An arginine on the target offers a positive charge at the edge of a largely hydrophobic site, formed by helices bearing leucine, alanine and aromatic side chains. The target is a bacterial RNA polymerase sigma-70 ECF-like HTH domain-containing protein, and the binder is a three-helix miniprotein of 63 residues. Every structure and every effect on binding here is computed, not measured.

Target sequence: MEALLGDRSALDHLFSVTYEELRHLASSVRRSDPNASLSPTTLVNEAWLKLRNSPRLAGVSRLHFKRIAARAMRQVLVEAARRRKAQKRGGGLAIATFDDAVAEPPSGADQLLGLEAALEALARLEPRQALVVESRFFGGFDVAESAELLGVSEATVLRDWRSAKAWLARELRRAS

Starting binder: MTDQEKADKIFERQLEIARLVTDDEGFIEKGKRQYEYIKKNSKDVTELIYFLFVFFFKFLLLS

The two are predicted to dock like this:
């Protein structure tokens, strides 16, 4: 795969495809209502598609809609993980004992909330880096799109992205 | 395709991509063990979906 395309371009494409597959699965599974079109994530996605297909709305910032969708996906995932952990804790809160440190491996919800905590910490320390991460990871923005959204150069986005990745790698290793 | 089968397929793709961006065998093996543990101990695919987002994010940090 990599050898057939440039490393950066091939990886960006694979990341995009994999992220979209995961996003679609998450949307389909999180339906609590048979009509999935009413979920906030679905509504944002459908508004995005309408904007893409309407010349009259071409002047409305596609990046703005994409950022709204990214923020919404992040919030839906985090709130769902919080609810799931609260339900589990309510059913098993008294299980915590002196060996809590060696108890069960982290759940998927625990890991997602750990990621969110790291992103919130980054936002307090380096707000622009946190916005770059949100746009790139949850929004799927490329460097040029992120630069336009944030009003900075592409070089600045690349530096922020690299700095954020290093910081997050340390933060997630320490917290895990 | 069931949601479980979709999650498995996404994870397999993520592993293939992760091997392109890192030589850290510990990262790959830890991810496989965690996925299988969650799959065995979860009542639905929701925990796996959370794991898949985090795992995707982690190997993106390595790229």
């Amino acid at each position: 795969m990599e050898a057939l395309l440039g490393d950066r371009s091939a990886l960006d494409h694979l990341f995009s495809v994999t992220y979209e597959e995961l996003r679609h699965l998450a949307s389909s599974v999180r339906r609590s209502d048979p009509n999935a079109s009413l979920s906030p994530t679905t509504l944002v996605n459908e508004a995005w598609l309408k904007l893409r297909n309407s010349p009259r709305l071409a002047g409305v910032s596609r990046l703005h809609f994409k950022r709204i969708a990214a923020r919404a996906m992040r919030q839906v995932l985090v709130e769902a993980a919080r609810r799931r952990k609260a339900q589990k804790r309510g059913g098993g809160l008294a299980i915590a004992t002196f060996d809590d440190a060696v108890a069960e491996p982290p759940s998927g919800a625990d890991q997602l909330l750990g990621l969110e905590a790291a992103l919130e910490a980054l936002a307090r320390l380096e707000p622009r880096q946190a916005l770059v991460v949100e746009s790139r990871f949850f929004g799927g923005f490329d460097v040029a799109e992120s630069a336009e959204l944030l009003g900075v150069s592409e070089a600045t986005v690349l530096r922020d992205w690299r700095s954020a990745k290093a910081w997050l790698a340390r933060e997630l290793r320490r917290a895990s | 395709m069931t949601d479980q089968e979709k999650a498995d397929k996404i994870f397999e793709r993520q592993l293939e991509i992760a091997r392109l961006v890192t030589d850290d065998e510990g990262f790959i093996e830890k991810g496989k063990r965690q996925y299988e543990y969650i799959k065995k101990n979860s009542k639905d695919v929701t925990e796996l979906i959370y794991f898949l987002f985090v795992f995707f994010f982690k190997f993106l940090l390595l790229s």

The binder's third helix supplies most of the modelled interface, with its first helix alongside. Each trial is compared with the parent sequence, meaning the best design so far. Mutations are always in the binder.

Problem: Is there any binding penalty from Ile38Met with Ile49Val?

Solution: None is predicted, and no bonus either. In the second helix, Met38 rests against target Ser107, whereas isoleucine only grazes target Gly108 and Gln111. In the third, the shorter Val49 keeps target Leu25 and Ala26 but loses Val29. Both mutations preserve hydrophobic character, which may be why the pair is tolerated. Neither is kept.

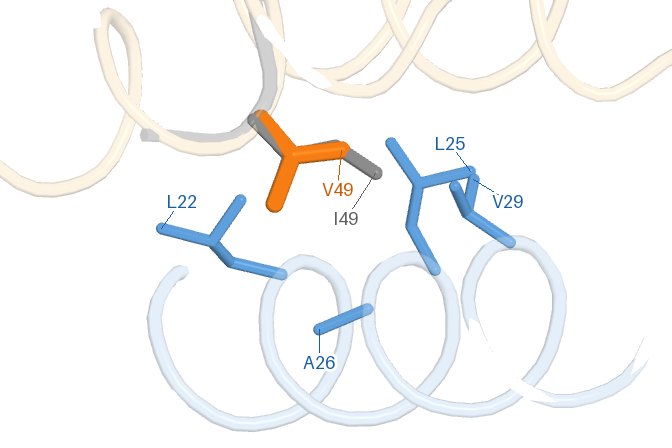
Ile49Val beside target Leu22, Leu25, Ala26 and Val29, with the old side chain gray, the new one orange and target residues blue. In every panel, a dashed line is a polar contact in that particular model; the discussion ignores those that don't recur across predictions.

Problem: How do Gln34Thr and Val54Leu alter the way the binder recognises the target?

Solution: Predicted recognition worsens. In the parent sequence, Gln34 of the second helix just reaches target Gln111, while Val54 of the third fits against target Gln111, Leu112 and Leu115. Leucine may be too bulky there, but the variant cannot be placed reliably, and either mutation could be responsible.

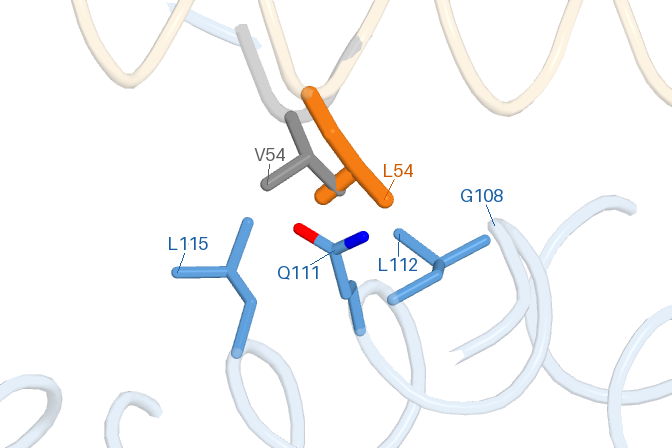
Val54Leu with target Gln111, Leu112 and Leu115.

Problem: After Arg13Ile, how well does this binder bind?

Solution: Probably less well than before, by prediction. Arg13, on the binder's first helix, forms a salt bridge with target Glu21. Isoleucine cannot pair with that acid, a plausible reason for the loss, although the variant's position on the target is uncertain.

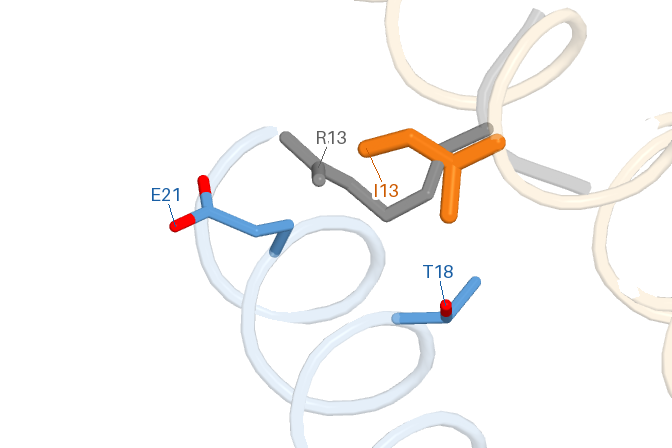
Arg13Ile near target Thr18 and Glu21.

Problem: If Phe51Asp were made, would you call the result a stronger or weaker binder?

Solution: Weaker, as modelled. Phe51 of the binder's third helix only brushes target Gly108 and Gln111, and the variant has no dependable placement, so contacts explain little. Exchanging a hydrophobic ring for a charge may disturb the binder's own packing.

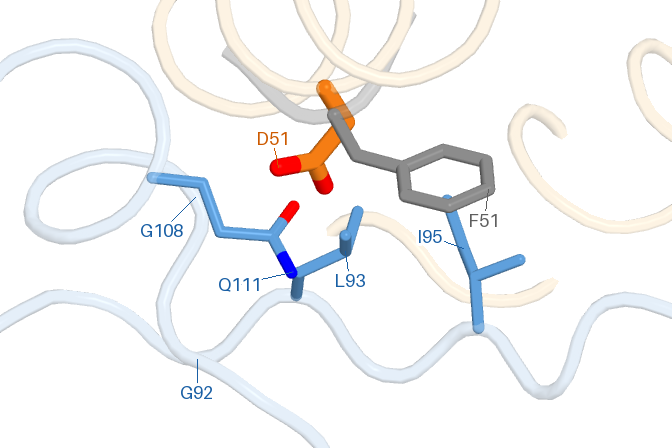
Phe51Asp beside target Gly108 and Gln111.

Problem: Is the Phe57Ile variant a stronger binder?

Solution: No, it is predicted to be weaker. Phe57 projects from the binder's third helix into a pocket of target Leu115, Val133, Phe137, Leu168 and Leu172. Isoleucine's contacts are unresolved, but it probably cannot fill the space the ring occupies, despite being hydrophobic too.

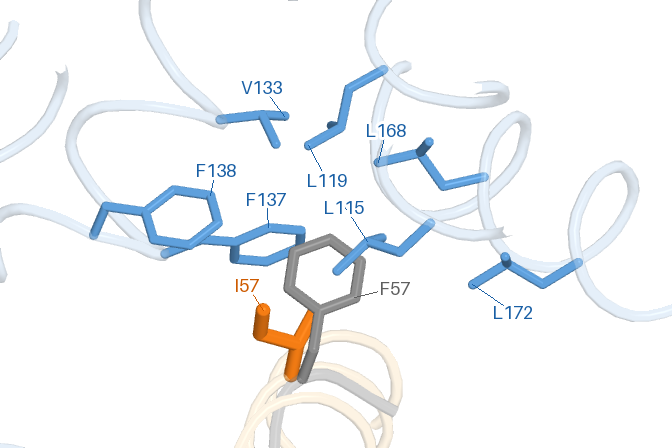
Phe57Ile among target Leu115, Val133, Phe137, Leu168 and Leu172.

Problem: Are Glu47Val and Phe53Val worth making together?

Solution: Probably not; binding is predicted to fall. Both lie in the third helix. Glu47 forms a salt bridge with the target's edge arginine, Arg84, and hydrogen bonds to the target backbone at Gly108 and Ala109. Phe53 nestles among target Tyr19, Leu22, Ala26 and Leu77. Valine offers neither the charge nor the bulk, so either mutation could hurt; no trustworthy complex emerges to show the new contacts.

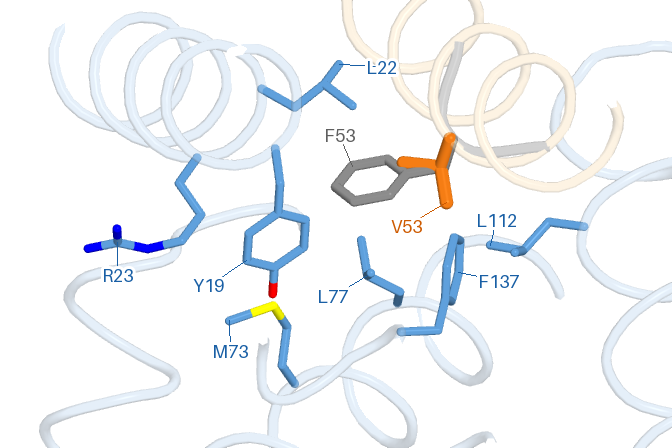
Phe53Val among target Tyr19, Leu22, Met73 and Leu77.

Problem: Is there any binding penalty from Asp3Ala with Phe57Pro?

Solution: Yes, a penalty is predicted. Asp3, early in the first helix, lies against target Leu25 and Val29, and alanine has less reach. Proline removes the pocket-filling ring at position 57 and tends to break helices. That makes it the chemical suspect, but the mutations are not separated and the variant's binding arrangement is unclear.

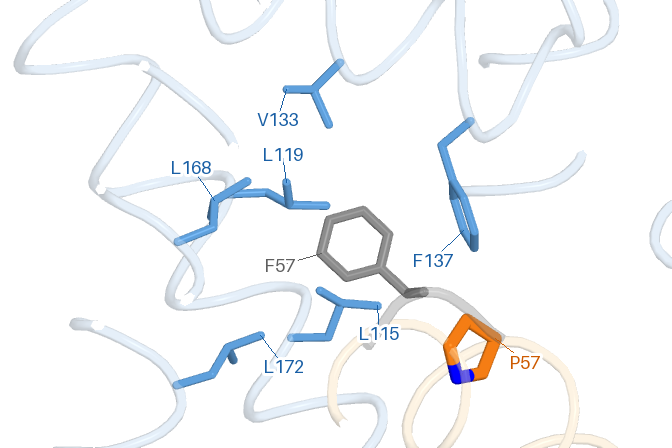
Phe57Pro, with the variant laid onto the earlier design's pose, among target Leu115, Val133, Phe137 and Leu168.

Problem: How do Tyr50Leu and Phe56His alter the way the binder recognises the target?

Solution: Predicted recognition improves greatly, and this variant becomes the parent sequence. In the third helix, Leu50 gives up tyrosine's hydrogen bonds to the target backbone yet still touches target Ala80, Ala81, Gly108, Ala109 and Leu112. His56 retains phenylalanine's neighbours, target Phe15, Thr18, Tyr19 and Phe137, and binder Phe51 settles against target Gln111. A compact, nonpolar leucine may suit its recess better than tyrosine, but neither mutation can be credited alone.

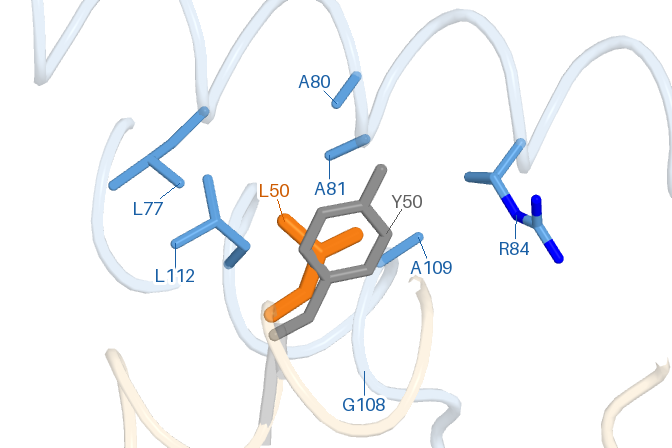
Tyr50Leu among target Ala80, Ala81, Gly108, Ala109 and Leu112.

Problem: After Leu60Phe, how well does this binder bind?

Solution: Better than before, by prediction, so the mutation joins the parent sequence. Near the end of the third helix, Leu60 touches target Phe15, Phe137 and Trp161. Phenylalanine keeps these and also reaches target Arg136, suggesting that a broad ring fills this aromatic patch better. Elsewhere, binder Val21 meets target Phe15, and the backbone of binder Ser63 gains a hydrogen bond to target Arg8.

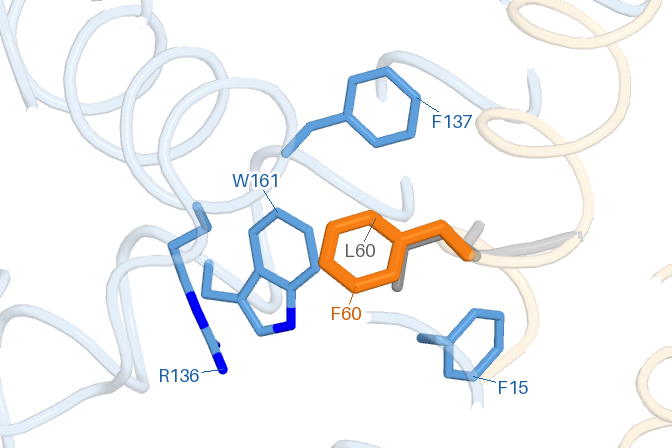
Leu60Phe with target Phe15, Arg136, Phe137 and Trp161.

Problem: If Phe51Arg were made, would you call the result a stronger or weaker binder?

Solution: Much weaker, as modelled. Phe51 now rests on target Gln111, whereas arginine only skims target Gly108 and Gln111. Binder Phe53 also loses touch with target Met73. These changes are small for so large a drop, but together with the aspartate trial they suggest that position 51 tolerates charge of either sign poorly.

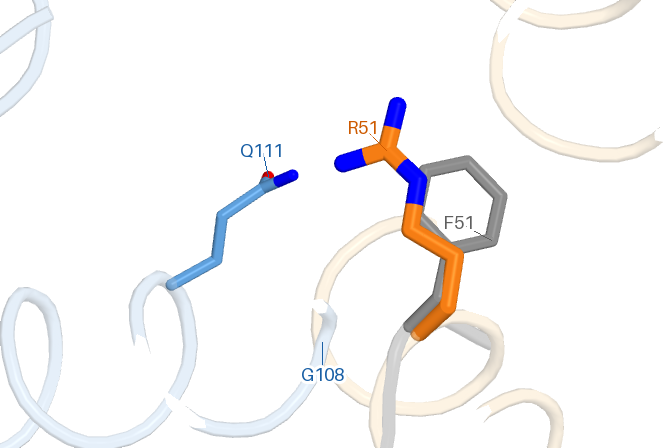
Phe51Arg beside target Gly108 and Gln111.

Problem: Is the variant with Ile10Tyr and Glu47Asp a stronger binder?

Solution: No, it is expected to bind about as well, and is not kept. In the first helix, Tyr10 retains target Glu21 and Leu22, loses Leu25 and adds a hydrogen bond to the backbone of target Thr18. Asp47 preserves glutamate's salt bridge and backbone hydrogen bonds. Elsewhere the first helix gains hydrogen bonds to target Ser28 and Ser32 but loses contact with target Phe15, so gains and losses may cancel.

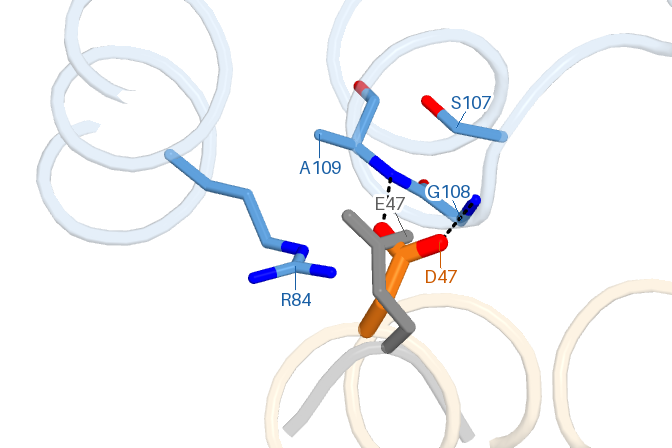
Glu47Asp with target Arg84, Ser107, Gly108 and Ala109.

Problem: Are Leu50Lys and Phe53Val worth making together?

Solution: Probably not; binding is predicted to fall sharply. Lys50 keeps target Gly108 and Ala109 but loses Leu77, Ala81 and Leu112. Val53 holds only target Leu22, giving up Tyr19, Ala26, Met73 and Leu77. Binder Asp44 and Thr46 also part from target Arg84. A charge in a nonpolar recess and a cavity next door could each contribute.

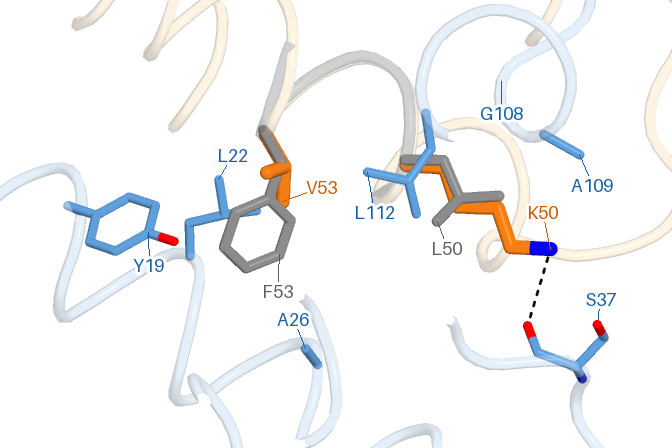
Leu50Lys and Phe53Val with target Tyr19, Leu22, Gly108, Ala109 and Leu112.

Problem: Is there any binding penalty from Ala7Val with Leu20Lys?

Solution: None is predicted, and no bonus either. Both sit in the first helix. Val7 leans on target Leu25, which alanine hardly reaches, while Lys20 loses leucine's contact with target Leu4 and only grazes Leu11 and Leu14. Binder Asp3 and Val45 slip away from target Val29. These seem to be peripheral exchanges, and the parent sequence stands.

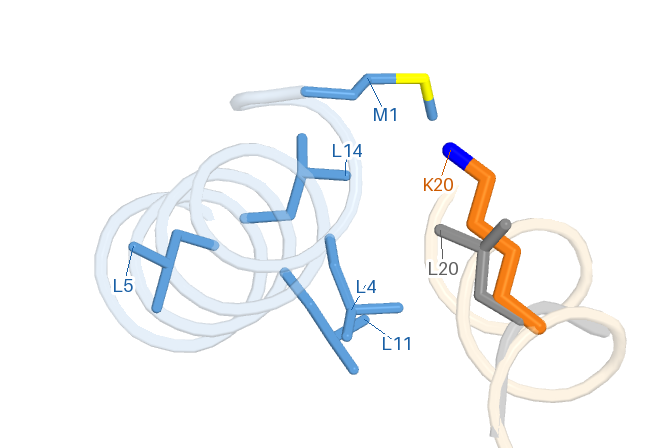
Leu20Lys near target Leu4, Leu11 and Leu14.

Problem: How does Ser63Gln alter the way the binder recognises the target?

Solution: Predicted recognition is essentially unchanged. Ser63, the binder's last residue, hydrogen bonds to target Arg8 and touches target Phe15. Gln63 instead makes a backbone hydrogen bond to target Lys165. A chain end can probably swap partners at little cost. Serine stays.

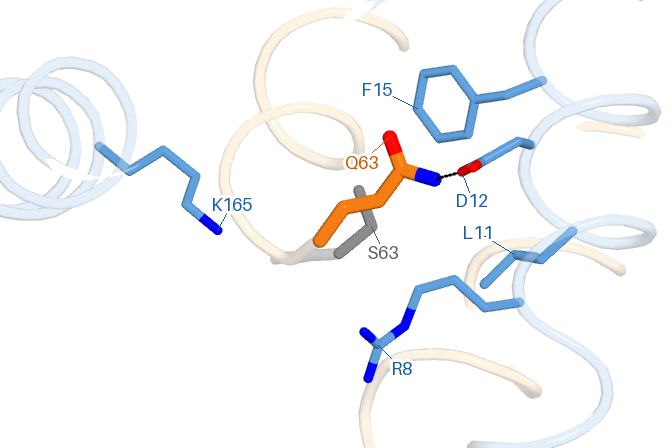
Ser63Gln with target Arg8, Phe15 and Lys165.

Problem: After Ile49Val and Phe59Leu, how well does this binder bind?

Solution: Better than before, by prediction, and both mutations enter the parent sequence. Val49 keeps target Leu25 and Ala26 and trades Val29 for Leu38. Leu59, late in the third helix, touches target Phe15 just as phenylalanine does. Binder His56 gains contact with target Leu22, and binder Asp3 a hydrogen bond to target Ser28. Smaller side chains may let the helix seat better, but Ile49Val brings no gain in its earlier pairing, and the credit cannot be divided.

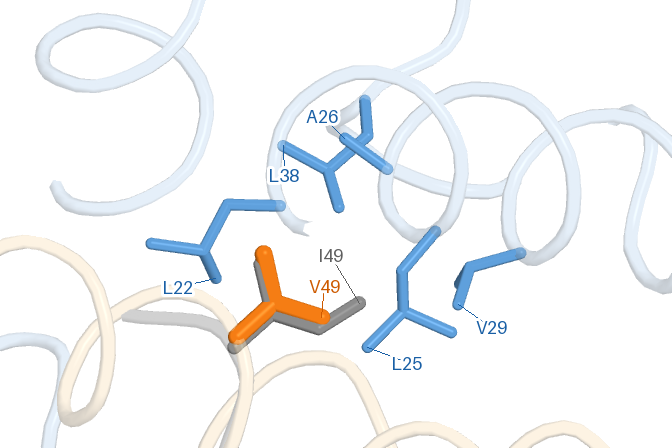
Ile49Val beside target Leu25, Ala26, Val29 and Leu38.

Problem: If Leu50Gln were made, would you call the result a stronger or weaker binder?

Solution: Weaker, as modelled. Gln50 adds a hydrogen bond to the backbone of target Ala109 but loses leucine's contacts with target Ala80 and Ala81. Binder Val49, Phe51 and His56 also lose contacts. The new bond apparently fails to repay the cost of putting a polar group in this recess.

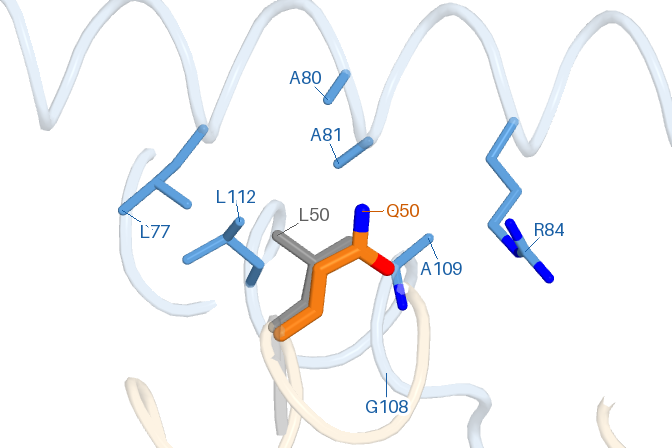
Leu50Gln among target Ala80, Ala81, Ala109 and Leu112.

Problem: Is the variant with Tyr37Met and Val54Leu a stronger binder?

Solution: No, it is predicted to be weaker. Met37, in the second helix, touches target Pro105 as tyrosine does. Leu54 keeps target Gln111 but exchanges Leu112 for Leu115, while binder Val49 and His56 lose target Leu38 and Leu22 respectively. This and the earlier Val54Leu trial both fare worse, hinting that extra bulk displaces the helix, though neither tests it alone.

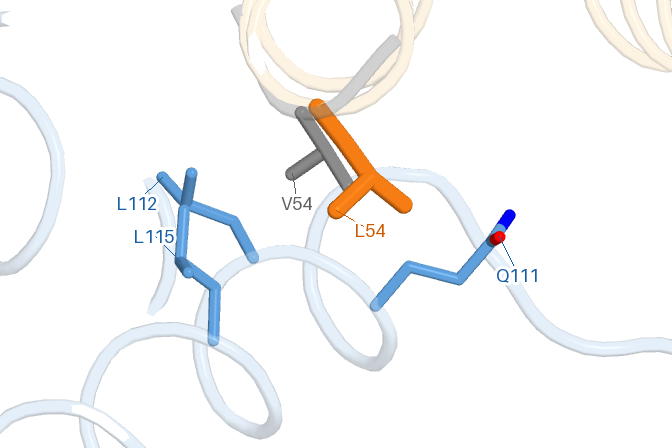
Val54Leu beside target Gln111, Leu112 and Leu115.

Problem: Is Glu47Asp worth making on its own?

Solution: Not for binding; no real change is expected. The shorter acid keeps the salt bridge to target Arg84 and the hydrogen bonds to the target backbone at Gly108 and Ala109, and also nestles against target Ser107 and Gly108. The carboxylate seems to matter more than the length of its tether. Glutamate stays.

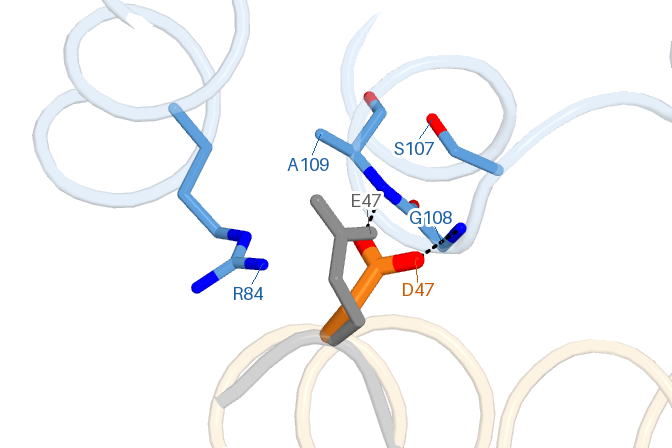
Glu47Asp beside target Arg84, Ser107, Gly108 and Ala109.

The best design overall carries Ile49Val, Tyr50Leu, Phe56His, Phe59Leu and Leu60Phe. It is predicted to bind far better than the starting binder, with a confidently modelled interface.

Final binder: MTDQEKADKIFERQLEIARLVTDDEGFIEKGKRQYEYIKKNSKDVTELVLFLFVFHFKLFLLS

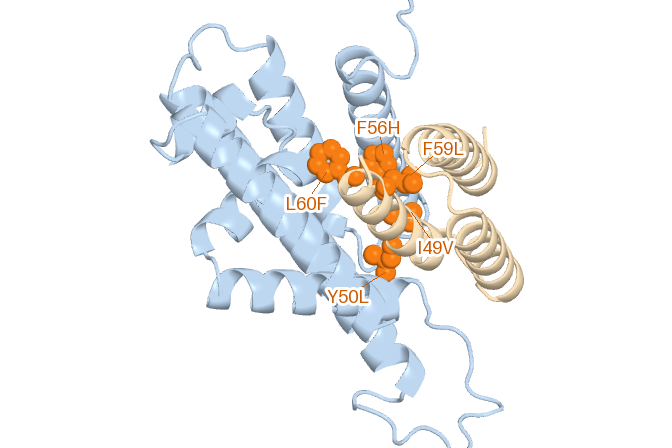
The whole final complex, with the target pale blue, the binder pale orange and side chains that differ from the start as orange spheres.

The predictions favor a binder whose third helix carries the interface with hydrophobic side chains sized to each pocket. Leucine suits position 50, against target Ala80, Ala81 and Leu112. Phenylalanine is favored at 57, in the pocket around target Val133 and Leu168, and at 60, among target Phe15, Phe137 and Trp161. It is also preferred over charged residues at 51, and probably over valine at 53. Valine at 49 and 54, histidine at 56 and leucine at 59 fit as well, though that evidence comes from paired mutations.

Around this core, the predictions favor Arg13 opposite target Glu21 and accept either acid at 47 opposite target Arg84. Binder positions 7, 10, 20, 38 and 63 appear tolerant of the mutations tried. The changes they disfavor are a polar side chain at 50, a charge at 51, loss of the ring at 57 or probably 53, and possibly extra bulk at 54.